The target is the PhiH1 repressor from Halobacteriales, or possibly one domain of it. The binder, a nanobody, covers a strand-rich face where small hydrophobic side chains sit between charged ones, with acidic residues from a loop and a helix at the edge. All structures and outcomes here come from a structure prediction model; no assay has measured any of this binding. Residues are numbered sequentially along each chain.

Target sequence: MRHSASWQNLWDDRILEIASLDDDGVVSVGDLSNHDLIRTSRSTVSRRCKKLAEHGLFRRVAEGVYVITDEGRGYLEGEYDVDQGIWLDQNQAEDGPTGPDAGTEEANGA

Starting binder sequence: QVQLQESGGGLVQAGGSLRLSCAASGSISEDAPMGWYRQAPGKQREFVAISMEGISAEAGSVKGRFTISRDNAKNTVYLQMNSLEPEDTAVYYCNVLIDDIWYWGQGTQVTVSA

Computed backbone of the complex, before any changes:
């Protein structure tokens, strides 16, 4: 389950999802603005991409070009709490026996 | 101060190919992002491709037809453009990011005739 922050809006998840489907995690504001799932203005897309980068879910790599970060992918999978800036230990560990240990959080991030 | 020089533009028939080059003069990092943008008549400038830190990515509208590559020894980035269509007609610009500042080339005209 995703742990949204109060600064996010409805376009942020769709933008992150589109980026995550790219093999290198790259999106451009132009491609997003023309995407069927993005029904808002180019200026709004640009502002949301900048906001996502400010909070570490994107990295801006060129004019109008962003790459999704490990934190951005973790957010989509419910593994990163973007509001608290921490990684969540909600899924099974590398070994099966620790997977159902609900409520465990790591204070020392990733 | 870095300067960028694009070359390789010109007139080509639809279905043809061109290879654009962008050489950077001056001192740039091998890791500096370098990219290609284009501006078609009546349209806003749009992202075409970027090369950075082992990543090469092309815009969705040209993916599969255009390929960016880079020669760090020559401080040069290339854009191989295949299966050209009239809608690819534009001025193509190279850029580079150095110390949070974008430097742009003067552009090279690509014209694709039917």
């Amino acid at each position: 389950m995703r742990h949204s922050a109060s600064w996010q809006n409805l376009w942020d998840d769709r933008i992150l999802e589109i980026a995550s489907l790219d093999d290198d995690g790259v999106v451009s504001v132009g491609d997003l603005s023309n995407h069927d799932l993005i029904r808002t203005s180019r200026s709004t897309v640009s502002r949301r991409c900048k906001k996502l980068a400010e909070h570490g879910l994107f990295r801006r790599v060129a004019e109008g070009v962003y790459v999704i970060t490990d934190e951005g992918r973790g957010y989509l999978e419910g593994e990163y709490d973007v509001d608290q800036g921490i990684w969540l230990d909600q899924n099974q560990a590398e070994d099966g026996p620790t997977g159902p240990d609900a409520g465990t959080e790591e204070a020392n991030g990733a | 101060q870095v300067q960028l020089q694009e070359s390789g533009g010109g007139l080509v028939q639809a279905g043809g190919s061109l290879r654009l080059s962008c050489a950077a003069s001056g001192s740039i990092s091998e890791d500096a992002p370098m990219g290609w943008y284009r501006q078609a008549p009546g349209k806003q400038r749009e992202f075409v491709a970027i090369s950075m830190e082992g990543i090469s990515a092309e815009a969705g509208s040209v993916k599969g037809r255009f390929t960016i590559s880079r020669d760090n020894a020559k401080n040069t980035v290339y854009l191989q453009m295949n299966s050209l269509e009239p809608e690819d007609t534009a001025v193509y610009y190279c850029n580079v990011l150095i110390d949070d500042i974008w430097y742009w080339g003067q552009g090279t005209q690509v014209t694709v005739s039917a």

On the target, Val26, Val61, Ala62 and Val65 form the hydrophobic part of the surface. Arg42, Arg59 and Arg60 supply positive charge; Asp22, Asp24, Asp31 and Glu63 supply negative charge. In the starting binder, framework residue Arg45 forms a salt bridge with the target's Glu63, Tyr37 hydrogen-bonds to the backbone of Glu63, and Gln44 hydrogen-bonds to Arg42. Phe47 lies against Ser28 and Val65. The CDR2 loop covers Val26, Val61 and Asp24, while CDR3 reaches Val61 and Ala62. Each variant below is compared with the parent sequence, meaning the best design up to that point.

### Variant 1: W102D

The substitution is in CDR3, where the binder's Trp102 lies against the target's Val61 and Ala62. For the binder in complex with the target, W102D is predicted to be a strongly affinity-enhancing change. Asp102 now forms a salt bridge with the target's Arg60, and the binder's Pro33 and Leu97 both settle on Val61. The likely reason is charge: an acid can pair with Arg60, and tryptophan cannot. W102D is carried into the parent sequence.

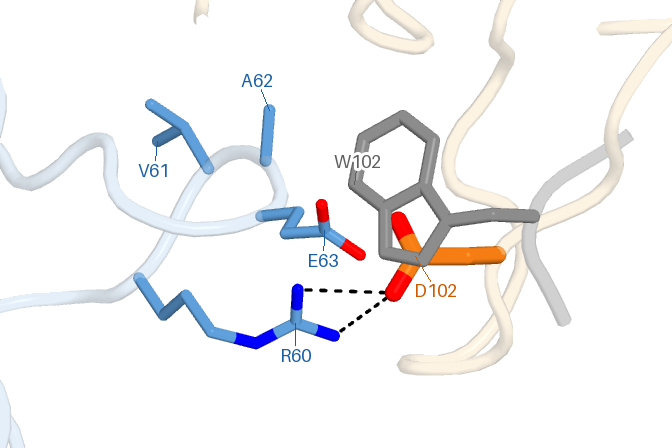
Close-up of W102D, with the old side chain in gray, the new one in orange and the target's Arg60, Val61, Ala62 and Glu63 in blue. Here and below, any dashes link polar atoms that lie close in one sampled model; the text follows the consensus of the predictions, so the two can differ.

### Variant 2: M52F, A57S

Both substitutions are in CDR2. Met52 covers the target's Val61, and Ala57 makes only light contact with Val26. With M52F and A57S together, the binder may well bind the target more avidly, by the model's estimate. Phe52 spreads over Val26, Val61 and Val67, Ser57 now rests on Val26, and the binder's Glu53 gains a salt bridge with Arg59. A larger hydrophobic side chain probably suits this cluster of valines, though the pair is not separated here. Both substitutions join the parent sequence.

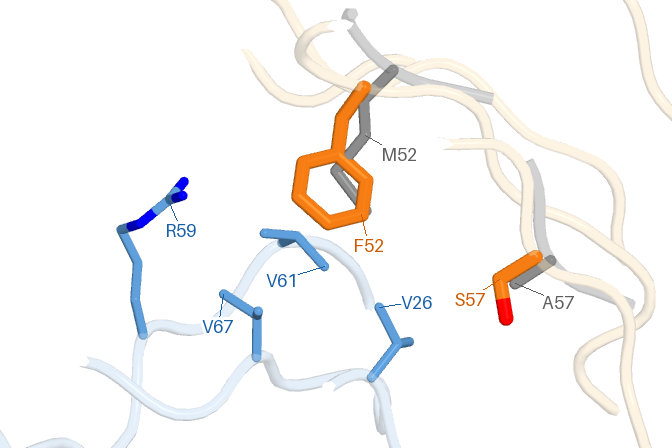
Close-up of M52F and A57S beside the target's Val26, Arg59, Val61 and Val67.

### Variant 3: E58Y

Glu58, also in CDR2, only grazes the target's Asp31. The E58Y change is predicted to be neutral for binding. Tyr58 grazes Asp31 just as lightly, and elsewhere the binder's Ile50 loses its contact with Val65. A side chain this far out on the rim probably has little to gain or lose. The parent sequence keeps Glu58.

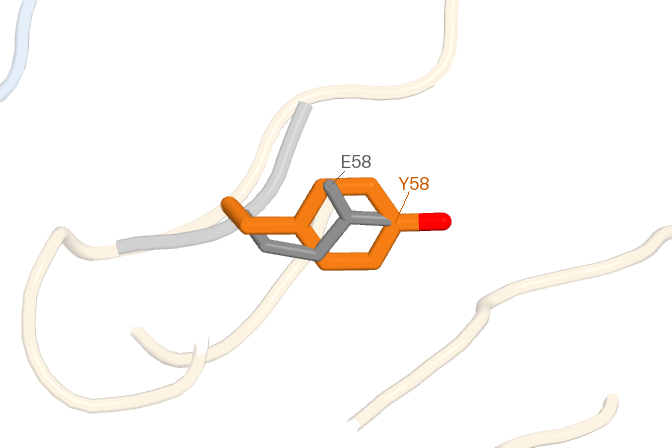
Close-up of E58Y, where no target residue is close enough to be drawn.

### Variant 4: L97S, D100E, I101T

Three CDR3 residues change together. Leu97 covers the target's Arg60 and Val61; Asp100 forms a salt bridge with Arg60 and a hydrogen bond to it through its own backbone; Ile101 has no steady contact. Tagged L97S, D100E and I101T, the binder is now predicted to bind the target more readily. Ser97 hydrogen-bonds to the backbone of Val61 and touches Ala62. Glu100 keeps the backbone hydrogen bond but not the salt bridge, and Thr101 still touches nothing steadily. Asp102 gains a hydrogen bond to the backbone of Glu63, despite the like charge nearby, and Arg45 gains a backbone hydrogen bond to Arg42. Some hydrophobic contacts are lost, so the gain may lie in the new polar ones, but no single substitution can be credited. All three are carried forward.

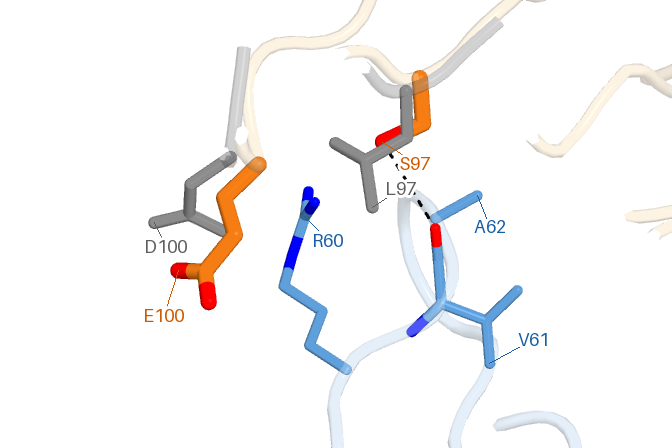
Close-up of L97S and D100E beside the target's Arg60, Val61 and Ala62.

### Variant 5: P33T, F52Y

Pro33, in CDR1, rests on the target's Val61, and Phe52 covers Val26 and Val61. If P33T and F52Y are introduced into the binder, binding to the target is expected to weaken. Thr33 gains a hydrogen bond to the backbone of Val61, and Tyr52 still covers both valines. However, Ser97 loses its own hydrogen bond to the Val61 backbone, and Asp102 loses its contacts with Glu63. The new polar contact seems to come at the expense of existing ones. The parent sequence is unchanged.

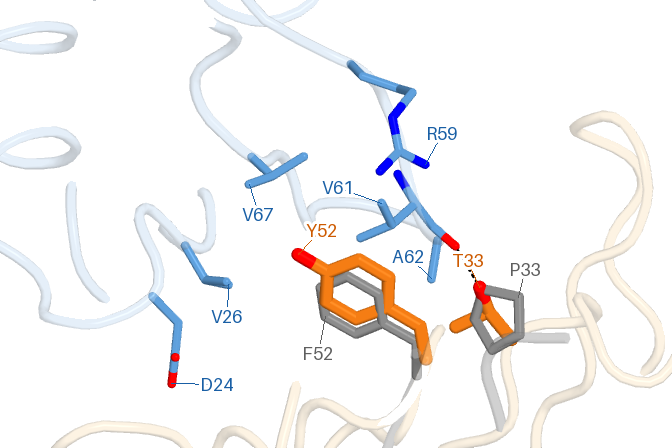
Close-up of P33T and F52Y with the target's Asp24, Val26, Arg59, Val61, Ala62 and Val67.

### Variant 6: I50V, I55K, A59Y

These three substitutions span CDR2. Ile50 sits against the target's Val65, Ile55 lies along Asp24, and Ala59 only brushes Asp31. For the binder in complex with the target, the combination is predicted to be affinity-reducing. Val50 loses Val65 and Lys55 stays on Asp24, while Tyr59 hydrogen-bonds to Asp22 and covers Val26. The binder's Gly60 loses its backbone hydrogen bond to Asp31. With contacts both gained and lost, the model's structure does not clearly explain the result. The parent sequence stands.

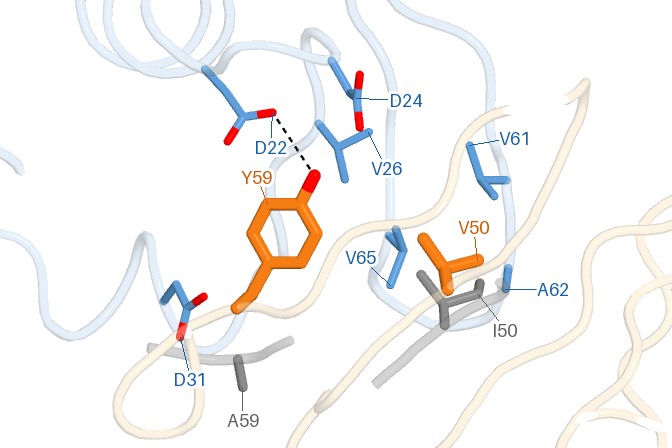
Close-up of I50V and A59Y with the target's Asp22, Asp24, Val26, Asp31, Val61, Ala62 and Val65.

### Variant 7: F52L, E53V, S57G

In the parent sequence, Phe52 covers the target's Val26 and Val61, Glu53 forms a salt bridge with Arg59, and Ser57 touches Val26 lightly. With F52L, E53V and S57G, the binder may well bind the target less avidly, according to the prediction. Leu52 reaches only Val61, Val53 has no steady contact, and Gly57 touches Val26 as lightly as before. An uncharged valine cannot pair with Arg59, which may be part of the cost, but the three changes are not separated. None is kept.

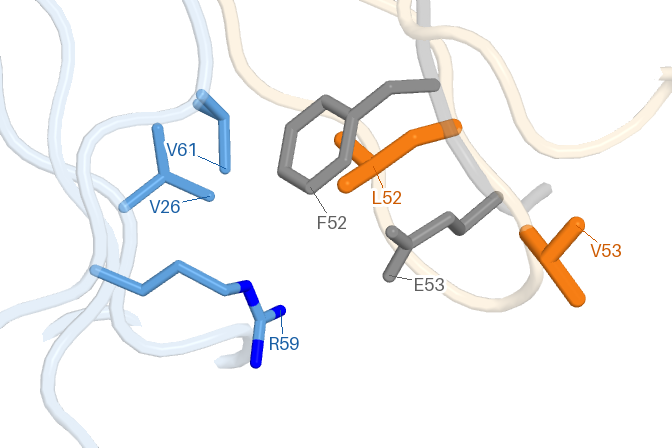
Close-up of F52L and E53V beside the target's Val26, Arg59 and Val61.

### Variant 8: F52N, E100F, D102I

Phe52 covers the target's Val26 and Val61. Glu100 hydrogen-bonds to Arg60 through its backbone, and Asp102 holds both a salt bridge with Arg60 and a hydrogen bond to the backbone of Glu63. The F52N, E100F and D102I change is predicted to hurt binding badly. The model finds no placement it trusts, so there are no new contacts to interpret. Isoleucine cannot form the salt bridge with Arg60, a plausible contributor among three simultaneous changes. The parent sequence remains as it was.

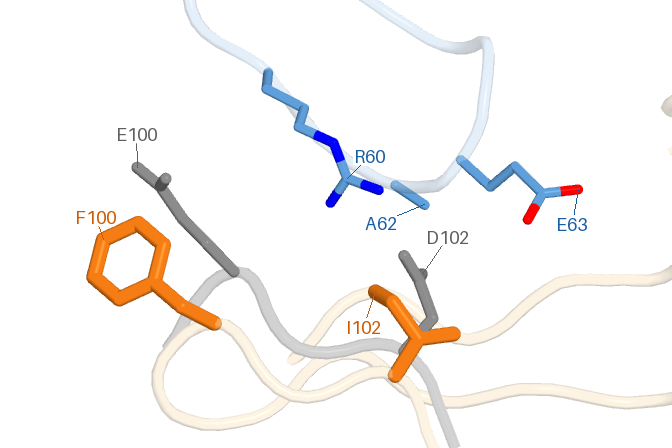
Close-up of E100F and D102I, laid onto the earlier design's pose, with the target's Arg60, Ala62 and Glu63.

### Variant 9: E53D

Glu53 forms a salt bridge with the target's Arg59, and this substitution shortens the side chain while keeping its charge. Tagged E53D, the binder is predicted to bind the target about as before. Asp53 still forms the salt bridge, so the preserved negative charge probably accounts for the even result. The parent sequence keeps Glu53.

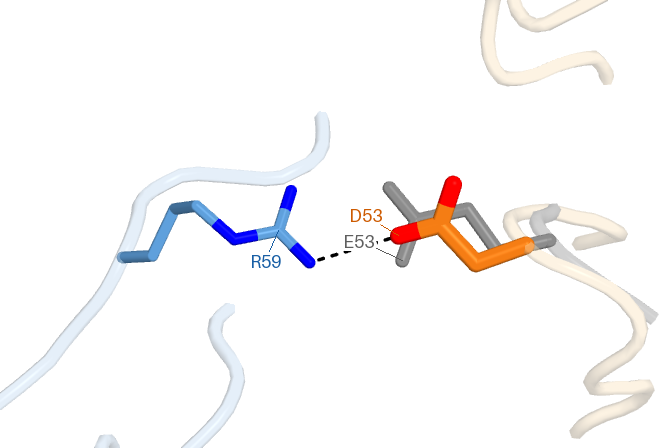
Close-up of E53D beside the target's Arg59.

### Variant 10: E58Y

This substitution, seen earlier, is now made in a parent sequence with a different CDR3. Glu58 again makes only slight contact with the target's Asp31. If E58Y is introduced into the binder, predicted binding stays about the same. Tyr58 touches Asp31 no more firmly than glutamate does, and its aromatic ring apparently finds nothing to cover. Glu58 stays.

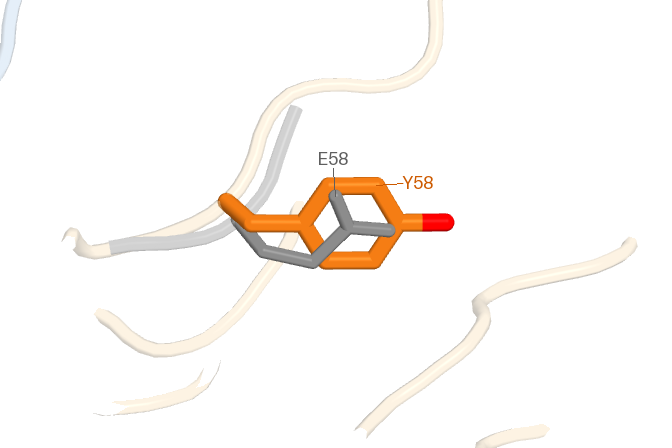
Close-up of E58Y in the updated parent sequence, with no target residue near enough to be drawn.

### Variant 11: F52G, S57T, S97A

Phe52 covers the target's Val26 and Val61, Ser57 touches Val26 lightly, and Ser97 hydrogen-bonds to the backbone of Val61 while resting on Ala62. For the binder in complex with the target, this trio is predicted to be affinity-reducing. Gly52 makes no steady contact, and Ala97 keeps Ala62 but not the hydrogen bond. Ile55 shifts from Asp24 onto Val26 and Val61, partly filling the space. Losing the aromatic side chain at position 52 is a likely cost, though not an isolated one. The parent sequence is unchanged.

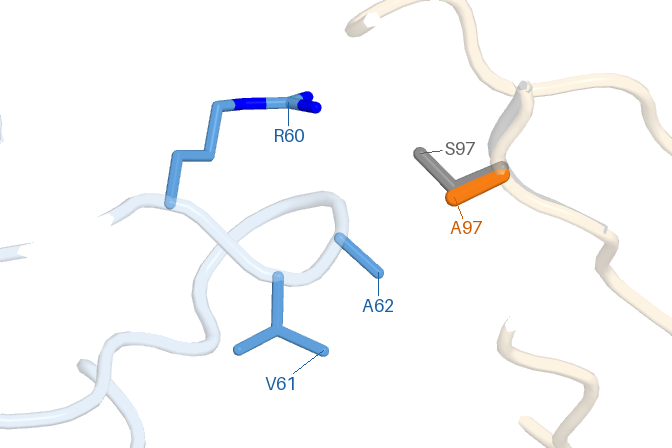
Close-up of S97A beside the target's Arg60, Val61 and Ala62.

### Variant 12: E58D

Glu58, at its slight contact with the target's Asp31, becomes the shorter acid. With E58D, the binder may well bind the target just as before, in the model's view. Asp58 has the same faint contact with Asp31. Charge is unchanged and there was little contact to disturb, which fits the result. Glu58 is retained.

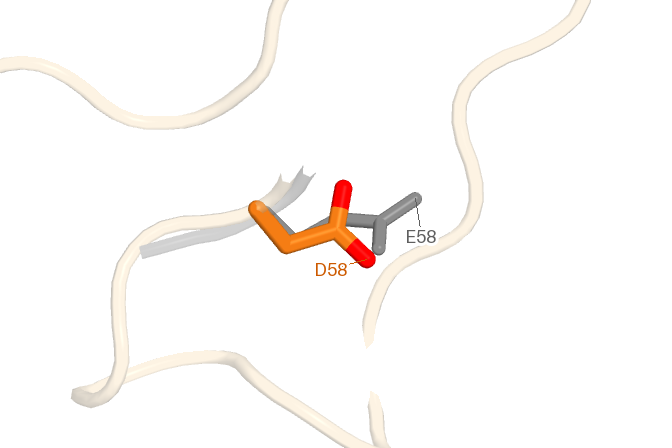
Close-up of E58D, with no target residue close enough to appear.

### Variant 13: F52W, E53Y, D102L

Phe52 covers the target's Val26 and Val61, Glu53 pairs with Arg59, and Asp102 pairs with Arg60 and hydrogen-bonds to the backbone of Glu63. The F52W, E53Y and D102L change is predicted to hurt binding severely. Trp52 still covers both valines, but Tyr53 has no steady contact and Leu102 only skims Arg60 and Glu63. Two acids that faced arginines are gone, and neither replacement carries a charge; that is the likely reason, with the shares unresolved. No substitution is kept.

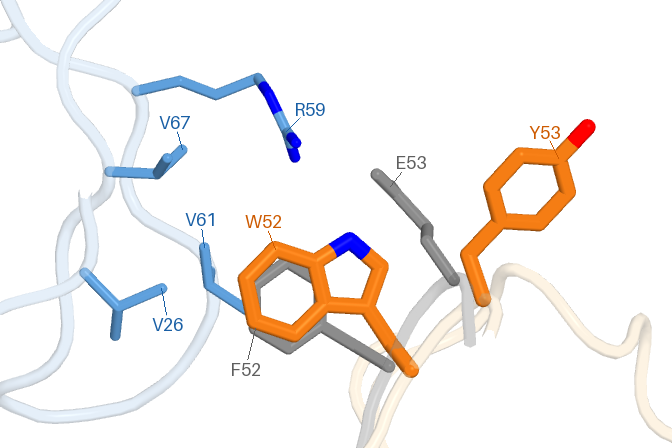
Close-up of F52W and E53Y with the target's Val26, Arg59, Val61 and Val67.

### Variant 14: S56H, S97N

Ser56, in CDR2, has no steady contact, while Ser97 hydrogen-bonds to the backbone of the target's Val61 and rests on Ala62. Tagged S56H and S97N, the binder is predicted to bind the target much as before. His56 reaches Asp24 only faintly. Asn97 stays on Ala62 without the hydrogen bond, and Asp102 also comes to rest on Ala62. That added contact may offset the lost one. The parent sequence stays the same.

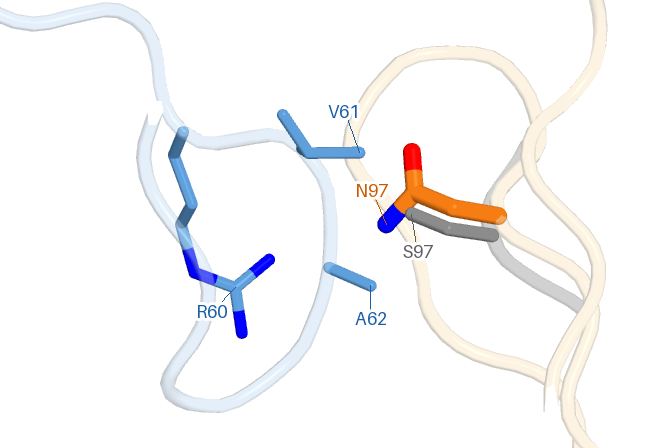
Close-up of S97N beside the target's Arg60, Val61 and Ala62.

### Variant 15: E58L, N95R, S97T

Glu58 grazes the target's Asp31, Asn95 grazes Ala62, and Ser97 hydrogen-bonds to the backbone of Val61. If E58L, N95R and S97T are introduced into the binder, binding to the target is predicted to weaken. Arg95 now lies on Ala62, Thr97 makes only light contacts, and Leu58 remains marginal. Asp102 loses its contacts with Glu63, and Ile50 loses Val65. A new positive charge close to the target's arginines may be unwelcome, but the contacts alone cannot single it out. The three are dropped.

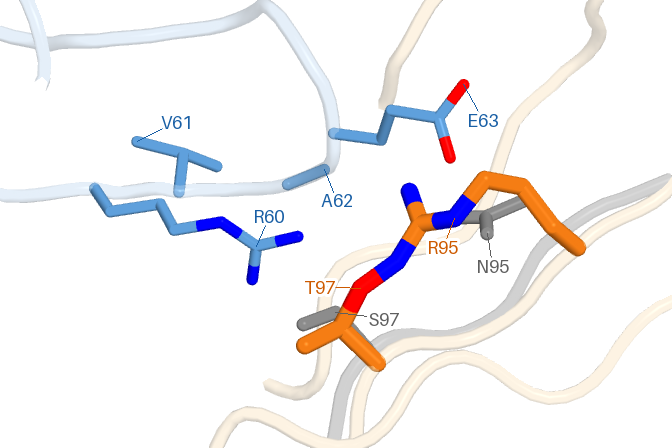
Close-up of N95R and S97T with the target's Arg60, Val61, Ala62 and Glu63.

### Variant 16: S57A

Ser57 makes a light contact with the target's Val26, and this substitution removes its hydroxyl. For the binder in complex with the target, S57A is predicted to be an affinity-neutral change. Ala57 touches Val26 just as lightly. The hydroxyl had no hydrogen bond to the target, so little is lost with it. The parent sequence keeps Ser57.

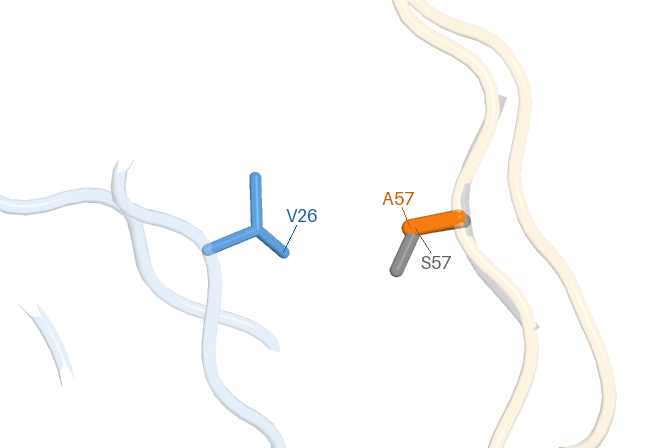
Close-up of S57A beside the target's Val26.

### Variant 17: A32I, E58Y, S97F

Ala32, in CDR1, has no steady contact; Glu58 grazes the target's Asp31; Ser97 hydrogen-bonds to the backbone of Val61 and rests on Ala62. With A32I, E58Y and S97F, the binder may well bind the target just as before, the model suggests. Phe97 gives up the hydrogen bond but covers Arg60, Val61 and Ala62, while Ile32 and Tyr58 add nothing steady. Arg45 loses its backbone hydrogen bond to Arg42. Extra hydrophobic cover probably balances the lost polar contacts. Nothing is carried forward.

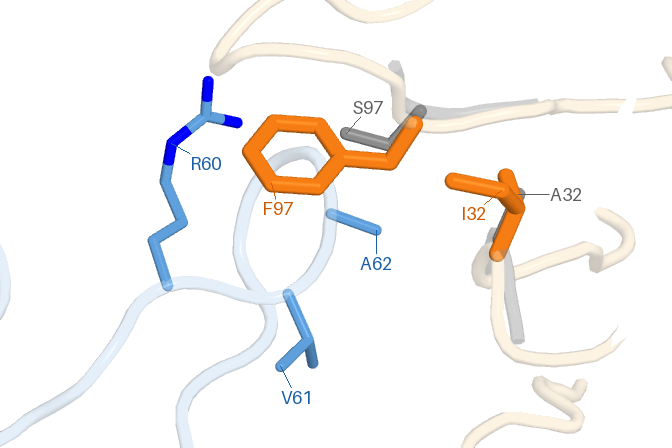
Close-up of A32I and S97F with the target's Arg60, Val61 and Ala62.

### Variant 18: S57A, S97L, D102F

Ser57 touches the target's Val26 lightly, Ser97 hydrogen-bonds to the backbone of Val61, and Asp102 pairs with Arg60. The S57A, S97L and D102F change is predicted to hurt binding severely. Ala57 and Leu97 lie on Val26 and Val61 respectively, and Phe102 covers Arg60, Ala62 and Glu63. Contact is therefore not lacking, but the salt bridge is gone, which is the likeliest cause. S57A alone is predicted to be neutral, so the damage probably comes from the other two. The parent sequence is unchanged.

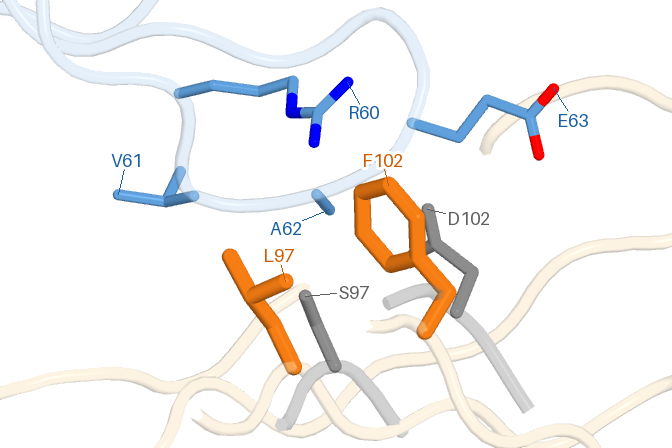
Close-up of S97L and D102F with the target's Arg60, Val61, Ala62 and Glu63.

### Variant 19: I50A, F52K, S97I

Ile50 rests on the target's Val65, Phe52 covers Val26 and Val61, and Ser97 hydrogen-bonds to the backbone of Val61. Tagged I50A, F52K and S97I, the binder is predicted to bind the target far less readily. The model offers no trustworthy placement, so the new contacts are unknown. A charged lysine is a poor match for the valines under position 52, a reasonable suspect but not an isolated one. The parent sequence stands.

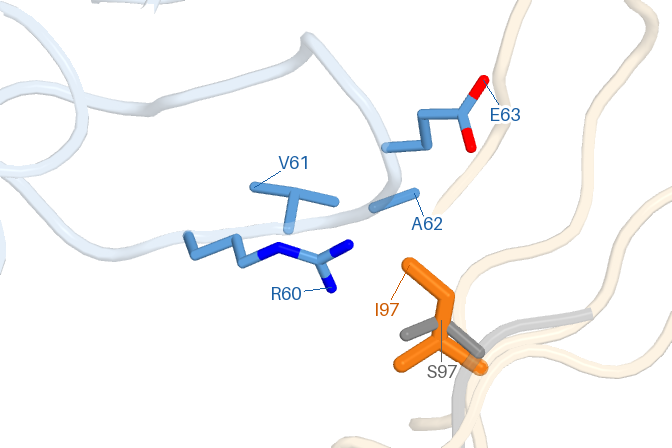
Close-up of S97I, laid onto the earlier design's pose, with the target's Arg60, Val61, Ala62 and Glu63.

### The best design and what this target wants

The best design overall is the one from variant 4. It carries W102D, M52F, A57S, L97S, D100E and I101T, and is predicted to bind far better than the starting binder.

Final binder sequence: QVQLQESGGGLVQAGGSLRLSCAASGSISEDAPMGWYRQAPGKQREFVAISFEGISSEAGSVKGRFTISRDNAKNTVYLQMNSLEPEDTAVYYCNVSIDETDYWGQGTQVTVSA

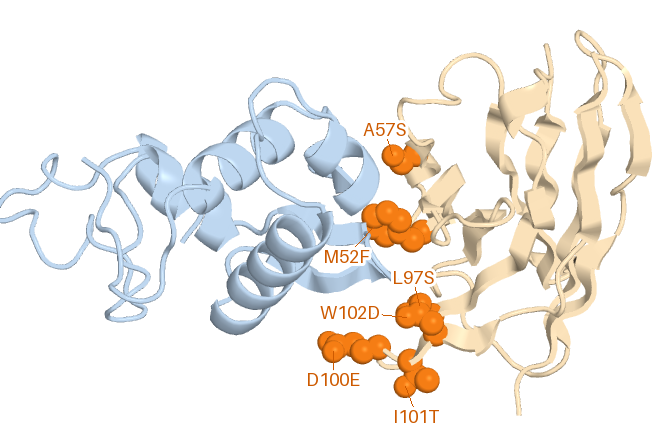
The whole final complex, with the target in pale blue, the binder in pale orange and the side chains that differ from the start as orange spheres.

The predictions most clearly favor an acid at binder position 102, facing the target's Arg60. Replacing tryptophan with aspartate there, on its own, brings a large predicted gain, and every variant that puts isoleucine, leucine or phenylalanine there falls far behind, though always alongside other changes. Hydrophobic cover does not seem to substitute for the charge.

Position 52 appears to want a large hydrophobic side chain over Val26 and Val61, and phenylalanine is the best seen. Tyrosine, tryptophan, leucine, glycine, asparagine and lysine all appear in losing combinations, so none is condemned alone. At position 53, either acid serves against Arg59; valine and tyrosine occur only in weaker variants, again with other changes.

Position 97 is more forgiving. Serine's hydrogen bond to the Val61 backbone looks useful, yet the variants with asparagine or phenylalanine hold level without it. Positions 57 and 58 offer little leverage: alanine at 57, and tyrosine or aspartate at 58, change almost nothing.

The framework contacts from Tyr37, Gln44, Arg45 and Phe47 persist in the best design. They were never varied, so their importance is inferred from contacts alone. For further work, the predictions favor keeping the acids opposite Arg59 and Arg60 and the aromatic ring over the valines, and avoiding uncharged side chains at position 102.